The target was a putative zinc ribbon domain-containing protein from bacteria.

Target sequence: MHNNTCLACGMPLNDKSDFGMKNEQGSFCKHCITPDQKVKSCEEIFNGGVQFFMTAIPGTEKNFAERIVRKNMNNLPYWKKNKSLCLKGAIATDKEFQEILSKLG

Starting antibody Fv, with each chain numbered sequentially: VH: QVQLVQSGAEVKKPGSSVKVSCKASGYTFTSYFMEWVRQAPGQGLEWMGIIYLKTGYSDYNQRFKGRVTITADESTSTAYMELSSLRSEDTAVYYCARAKGRFGIVIDLWGQGTLVTVSS VL: DIVMTQTPLSLSVTPGQPASISCRSSQSLLESGVSNFFHWYLQKPGQSPQLLIYEVSSRESGVPDRFSGSGSGTDFTLKISRVEAEDVGVYYCMQNLERPVTFGQGTKLEIK

Predicted structure:
Amino acid sequence: MHNNTCLACGMPLNDKSDFGMKNEQGSFCKHCITPDQKVKSCEEIFNGGVQFFMTAIPGTEKNFAERIVRKNMNNLPYWKKNKSLCLKGAIATDKEFQEILSKLG
Amino acid sequence: QVQLVQSGAEVKKPGSSVKVSCKASGYTFTSYFMEWVRQAPGQGLEWMGIIYLKTGYSDYNQRFKGRVTITADESTSTAYMELSSLRSEDTAVYYCARAKGRFGIVIDLWGQGTLVTVSS
Amino acid sequence: DIVMTQTPLSLSVTPGQPASISCRSSQSLLESGVSNFFHWYLQKPGQSPQLLIYEVSSRESGVPDRFSGSGSGTDFTLKISRVEAEDVGVYYCMQNLERPVTFGQGTKLEIK
């Protein structure tokens, strides 16, 4: 039962319209893939994640959203193999990350 | 099939309120954002606000804050936009629009629109 | 508010010819060196708007490859390499970097 989540941003791939591409490692959502079927830059994916958490979770300030996104992306298979300077910096604690995930349901 | 179906056209008097409904089908309602955008006759698009359906968190264009309320009912997969203290310049087609999540917030599906006419 | 200014506001094109629409934002849409909070929508006659291009250059599913988007910072462009009759409608740029989300005034594309 391979994951229903994007390897680059962690987005659930619950709908066929969310799908971008698949490789031997797993699946990527359409927002993480360029028109020529490559993974978008770390900065592009990071920026989208920060916007998501600031919008979805009441009271989430930019600095905290950034720490959450760094925690999320550094734990994803694509970024574990493709380390990026854009993910260097303060990360959320495991407790903080789990609390945020619980608010997402 | 994936769709957003809005309530029918309304004719309202100045000073009254209108509540437009938007029923979602064919997808996981609470996993998305819902945005509201209006279009006055012959005019462009004006963003009104957004709700994250899982948490109920909402935010509004400041020019409408105080007059617009966006809500959702998970049990019926229906979002609502209520605009109060109506004026003639509020005459417009009102759209609900679904937006995708975690990479960024991009509107990818629109309802058919609801014409609200405000006249004396 | 970030003001989005489209040029031209109206465009009449012979079928098969190219078309180009520009959108300029009043503030830079760069965030950490990239611009990904900029999108294009098409409203065909009598229809609701539909997503055409997201994150500057990514075509939505079902959008023909004759449509392309480009740009960064404050200047963005939508190009149609060969205009078809089905391309008629009003094109809107949109930014969602900052709230309120704002749209350009629209560019009406007609076939002559």

All structures and binding outcomes here came from a structure prediction model, and none was measured in an assay.

The first mutant carried heavy Y57E in CDR-H2, where the tyrosine had rested against target Thr55 and Pro58. The change was predicted to be severely damaging, and the starting design remained the template, the best design so far and the basis for the next mutant. The complex could not be modelled reliably, but a charged glutamate was probably a poor substitute for a ring covering a largely nonpolar patch.

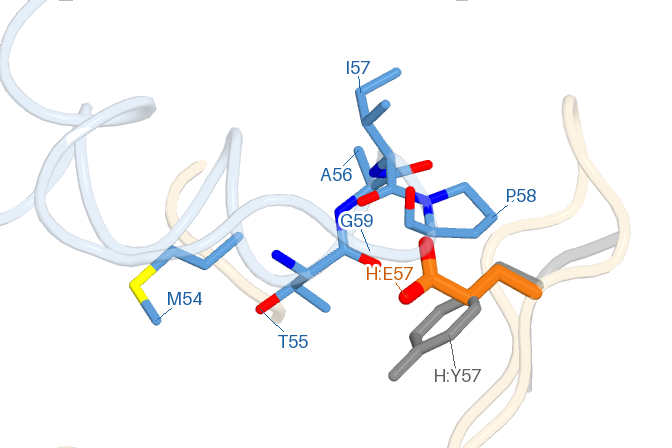
Heavy Y57E is overlaid on the template's pose near target Thr55 and Pro58, with the old side chain gray, the new one orange and target residues blue. The close-ups each come from a single predicted structure, whose polar contacts are dashed; the discussion ignores those that don't recur across predictions.

Heavy Y57F removed only the hydroxyl from the same tyrosine over target Thr55 and Pro58. It was predicted to be tolerated, with no clear gain, and was not kept. Phenylalanine preserved both contacts, suggesting that the ring mattered more than the hydroxyl.

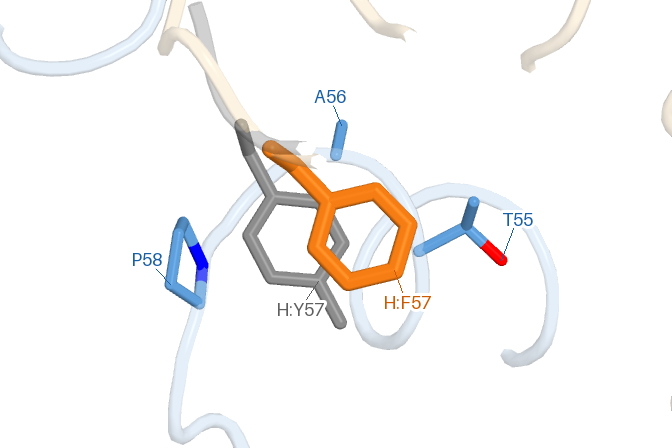
Heavy Y57F is shown with target Thr55, Ala56 and Pro58.

In CDR-L1, light S32N replaced a serine that only grazed target Glu43 and Asn47. This mutant was predicted to bind much more tightly and became the template. The asparagine packed against Glu43 and hydrogen-bonded to Asn47, which also gained a hydrogen bond from light Asn36. The longer amide side chain apparently spanned a gap that serine could not.

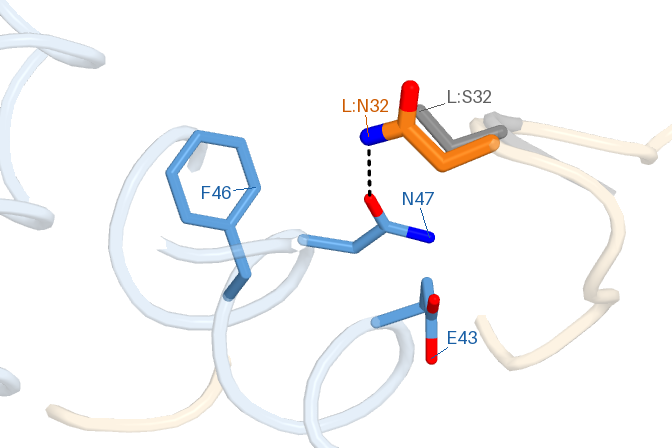
Light S32N appears beside target Glu43, Phe46 and Asn47.

Heavy G101E added a side chain in CDR-H3, where glycine had lain just within reach of target Phe52. The mutant ranked far lower and was set aside. With no trustworthy pose, the cause stayed uncertain: glutamate may have lacked room, or the loop may have needed glycine's backbone freedom.

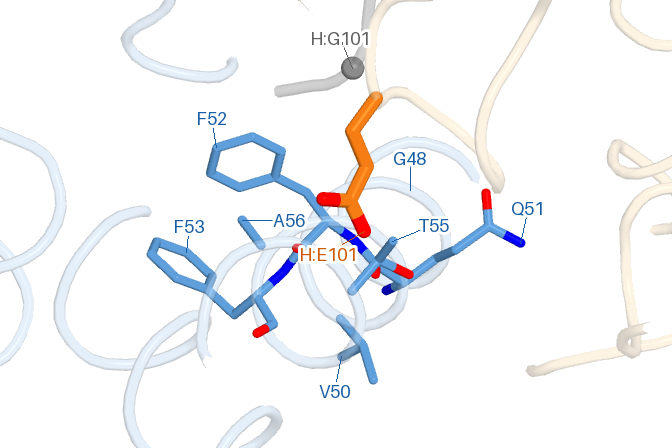
Heavy G101E is overlaid on the template's pose near target Gln51, Phe52 and Thr55.

Light N36P altered a CDR-L1 asparagine that lay against target Glu44 and hydrogen-bonded to its backbone and to target Asn47. The modelled interaction got weaker, so the template stood. Proline only brushed Glu44, and its inability to donate hydrogen bonds was the likely cost.

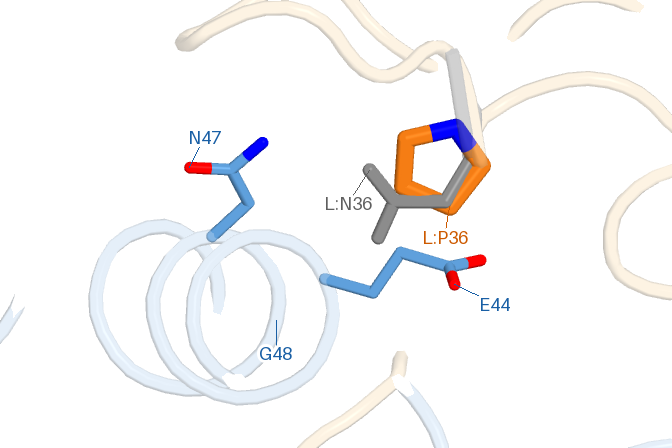
Light N36P is drawn with target Glu44, Asn47 and Gly48.

Heavy K100S shortened a CDR-H3 lysine that, in the template, made only marginal contact with target Asp18. The predicted effect was positive, and the change was carried forward. Serine nestled against target His31 and hydrogen-bonded to it, while heavy Asp108 gained a salt bridge to target Lys30 and heavy Tyr32 settled against target Asp15. A small, neutral side chain plausibly suited the neighbourhood of Lys30 better than another positive charge.

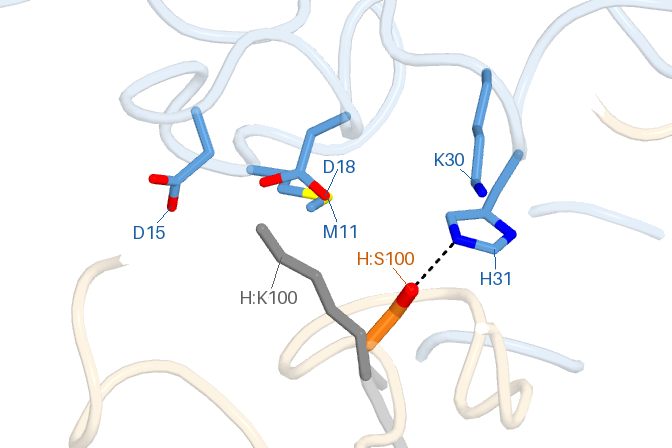
Heavy K100S is shown among target Asp15, Asp18, Lys30 and His31.

Light F37T took away a CDR-L1 ring that covered target Asn47, Gly48 and Gln51. Predicted to bind more weakly, the mutant was dropped. Threonine scarcely reached Gln51, and light Asn36 lost its packing against target Glu44. A glycine leaves a shallow hollow on a helix, which the large ring probably covered better.

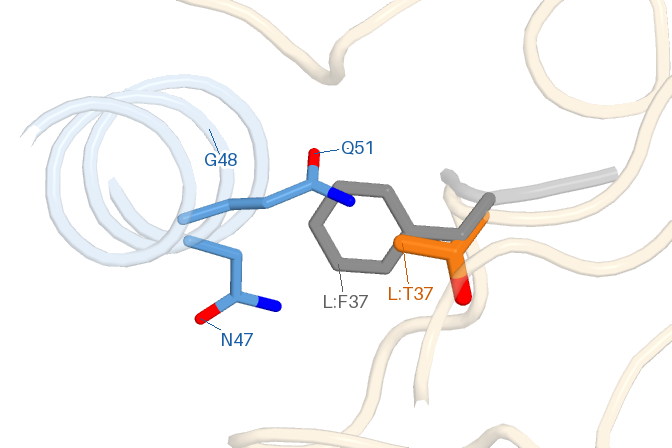
Light F37T appears with target Asn47, Gly48 and Gln51.

Light E31M, also in CDR-L1, replaced a glutamate that formed a salt bridge with target Lys62 and met target Asn47 through packing and a backbone hydrogen bond. The predicted effect was neutral, leaving the template unchanged. Methionine kept both Asn47 contacts and traded the salt bridge for packing against target Val50, perhaps an even exchange.

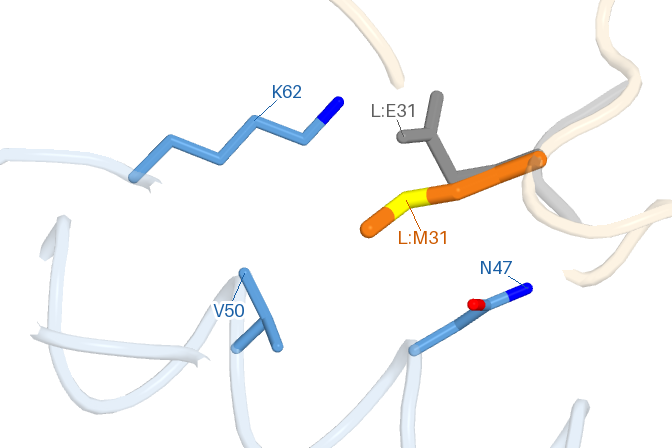
Light E31M is drawn beside target Asn47, Val50 and Lys62.

In CDR-L3, light N96T changed a residue whose backbone hydrogen-bonded to target Gln51. The mutant ranked about level with the template and was not adopted. Although some CDR-H3 packing was lost, the hydrogen bond survived, presumably because it did not depend on the side chain.

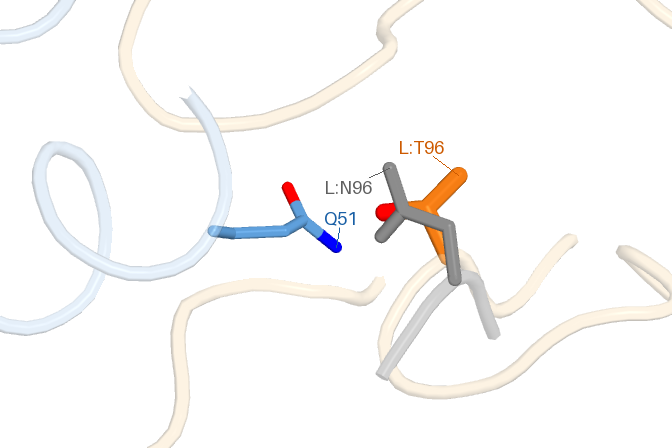
Light N96T is shown with target Gln51.

Heavy R102L exchanged a CDR-H3 arginine that leaned on target Met11, Pro12 and Phe52. The modelled interaction got stronger, and this mutant became the template. Leucine lay against target Asp18 and His31 instead, and heavy Phe103 gained contact with Met11. Removing a long, charged side chain from nonpolar surroundings may have let the neighbouring ring sit better.

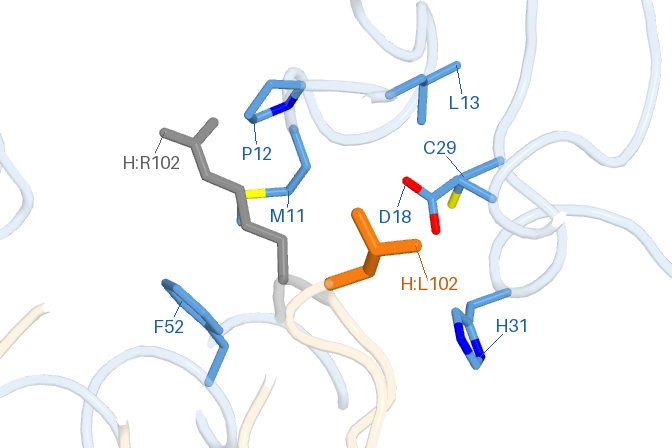
Heavy R102L appears among target Met11, Pro12, Asp18, His31 and Phe52.

Heavy F103N replaced that neighbouring ring, which sat among target Cys9, Met11, Ile45, Gly48, Gly49, Phe52 and Phe53. The change was predicted to be damaging and was discarded. Asparagine touched target Cys9, Cys29 and His31 but gave up the other contacts. It was probably too small and polar for this hydrophobic pocket.

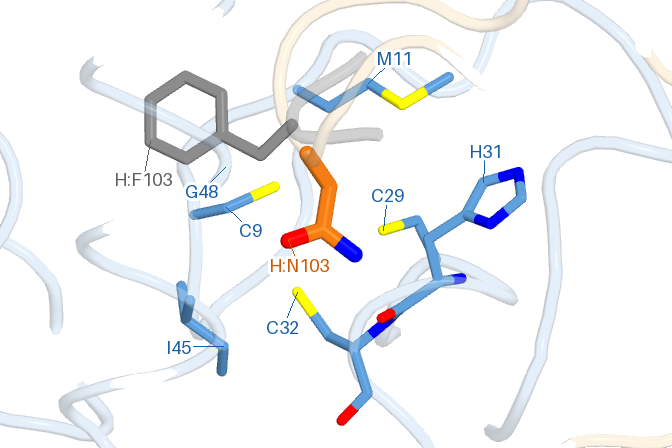
Heavy F103N is shown with target Cys9, Met11, Cys29, His31 and Ile45.

In CDR-H1, heavy S31V removed a serine that hydrogen-bonded to target Asn14. The predicted effect was strongly negative, and serine stayed. Valine touched Asn14 without bonding to it, and the hydrogen bonds from heavy Thr55 to the target Ala56 backbone and from heavy Ser100 to target His31 also disappeared. The size of the penalty may have reflected this wider shift.

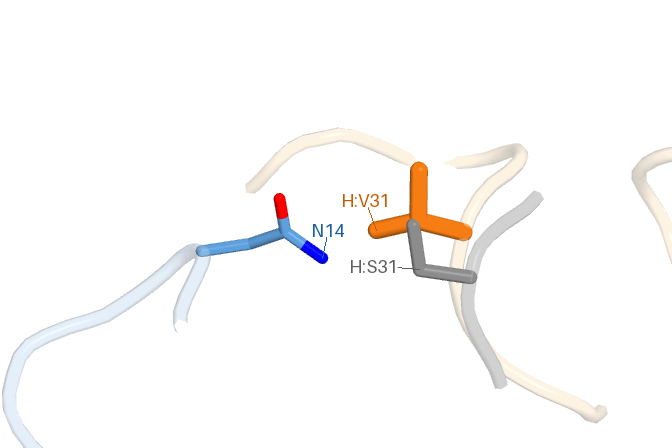
Heavy S31V is drawn next to target Asn14.

Light R99K swapped a CDR-L3 arginine that hydrogen-bonded to target Thr55. The change was predicted to be tolerated, without improving on the template, and was left out. Lysine hardly reached that threonine, while heavy Thr55 gained contact with target Leu104. Either the hydrogen bond contributed little or the new packing offset its loss.

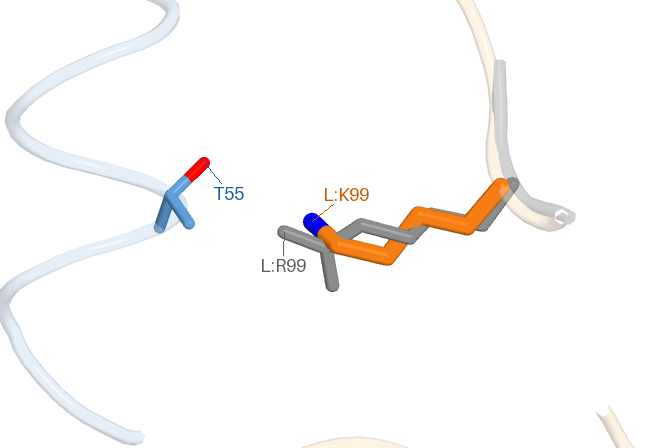
Light R99K appears beside target Thr55.

Light V34Y enlarged a CDR-L1 valine that rested on target Glu43 and Glu44. The mutant ranked lower, so valine was retained. Tyrosine kept contact with Glu44 and hydrogen-bonded to target Ser41. Farther away, heavy Arg98 gained a salt bridge to target Asp15, but heavy Ser100 lost its bond to target His31 and heavy Leu102 left target Asp18. The bulky ring may have nudged the antibody into a poorer overall fit.

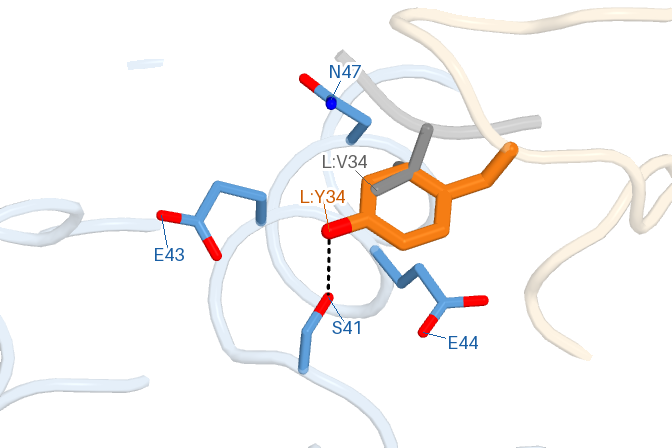
Light V34Y is shown with target Ser41, Glu43, Glu44 and Asn47.

Light N36K replaced the asparagine that hydrogen-bonded to the target's Glu44 backbone and Asn47. This mutant was predicted to bind far more weakly and was not kept. Lysine formed a salt bridge with Glu44, but both hydrogen bonds vanished, as did the one from heavy Ser100 to target His31. Together with the proline result, this suggested that the site depended on a compact amide, for which an opposite charge could not compensate.

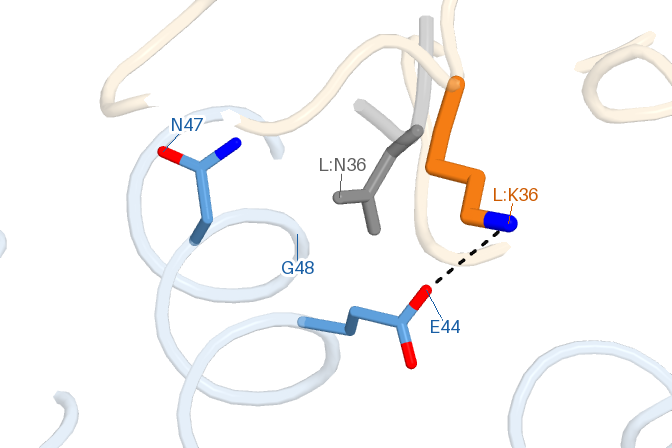
Light N36K is drawn with target Glu44, Asn47 and Gly48.

The best design overall was light S32N + heavy K100S + heavy R102L. It was predicted to bind much more tightly than the start, and its interface was modelled with confidence.

Final sequence: VH: QVQLVQSGAEVKKPGSSVKVSCKASGYTFTSYFMEWVRQAPGQGLEWMGIIYLKTGYSDYNQRFKGRVTITADESTSTAYMELSSLRSEDTAVYYCARASGLFGIVIDLWGQGTLVTVSS VL: DIVMTQTPLSLSVTPGQPASISCRSSQSLLENGVSNFFHWYLQKPGQSPQLLIYEVSSRESGVPDRFSGSGSGTDFTLKISRVEAEDVGVYYCMQNLERPVTFGQGTKLEIK

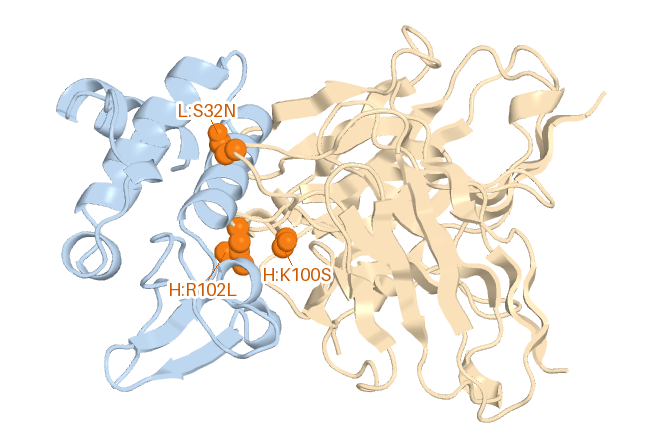
The whole final complex is shown with the target pale blue, the antibody pale orange and the side chains changed from the start as orange spheres.

Against this target, the predictions favored aromatic side chains at heavy 103, in the pocket around target Met11, Ile45 and Phe52; at light 37, along the target helix at Asn47 and Gln51; and at heavy 57, where tyrosine or phenylalanine covered target Thr55 and Pro58. Around these they favored compact hydrogen-bonding residues: asparagines at light 32 and 36 facing target Asn47, and serines at heavy 31 and 100 facing target Asn14 and His31, respectively. Leucine was preferred to arginine at heavy 102, while light 31, 96 and 99 each accepted the one substitute tried.

The predictions argued against glutamate at heavy 57 or in place of heavy Gly101, small polar replacements for the rings, tyrosine's bulk at light 34, and giving up the hydrogen bonds of heavy Ser31 or light Asn36, even when the latter was traded for a salt bridge.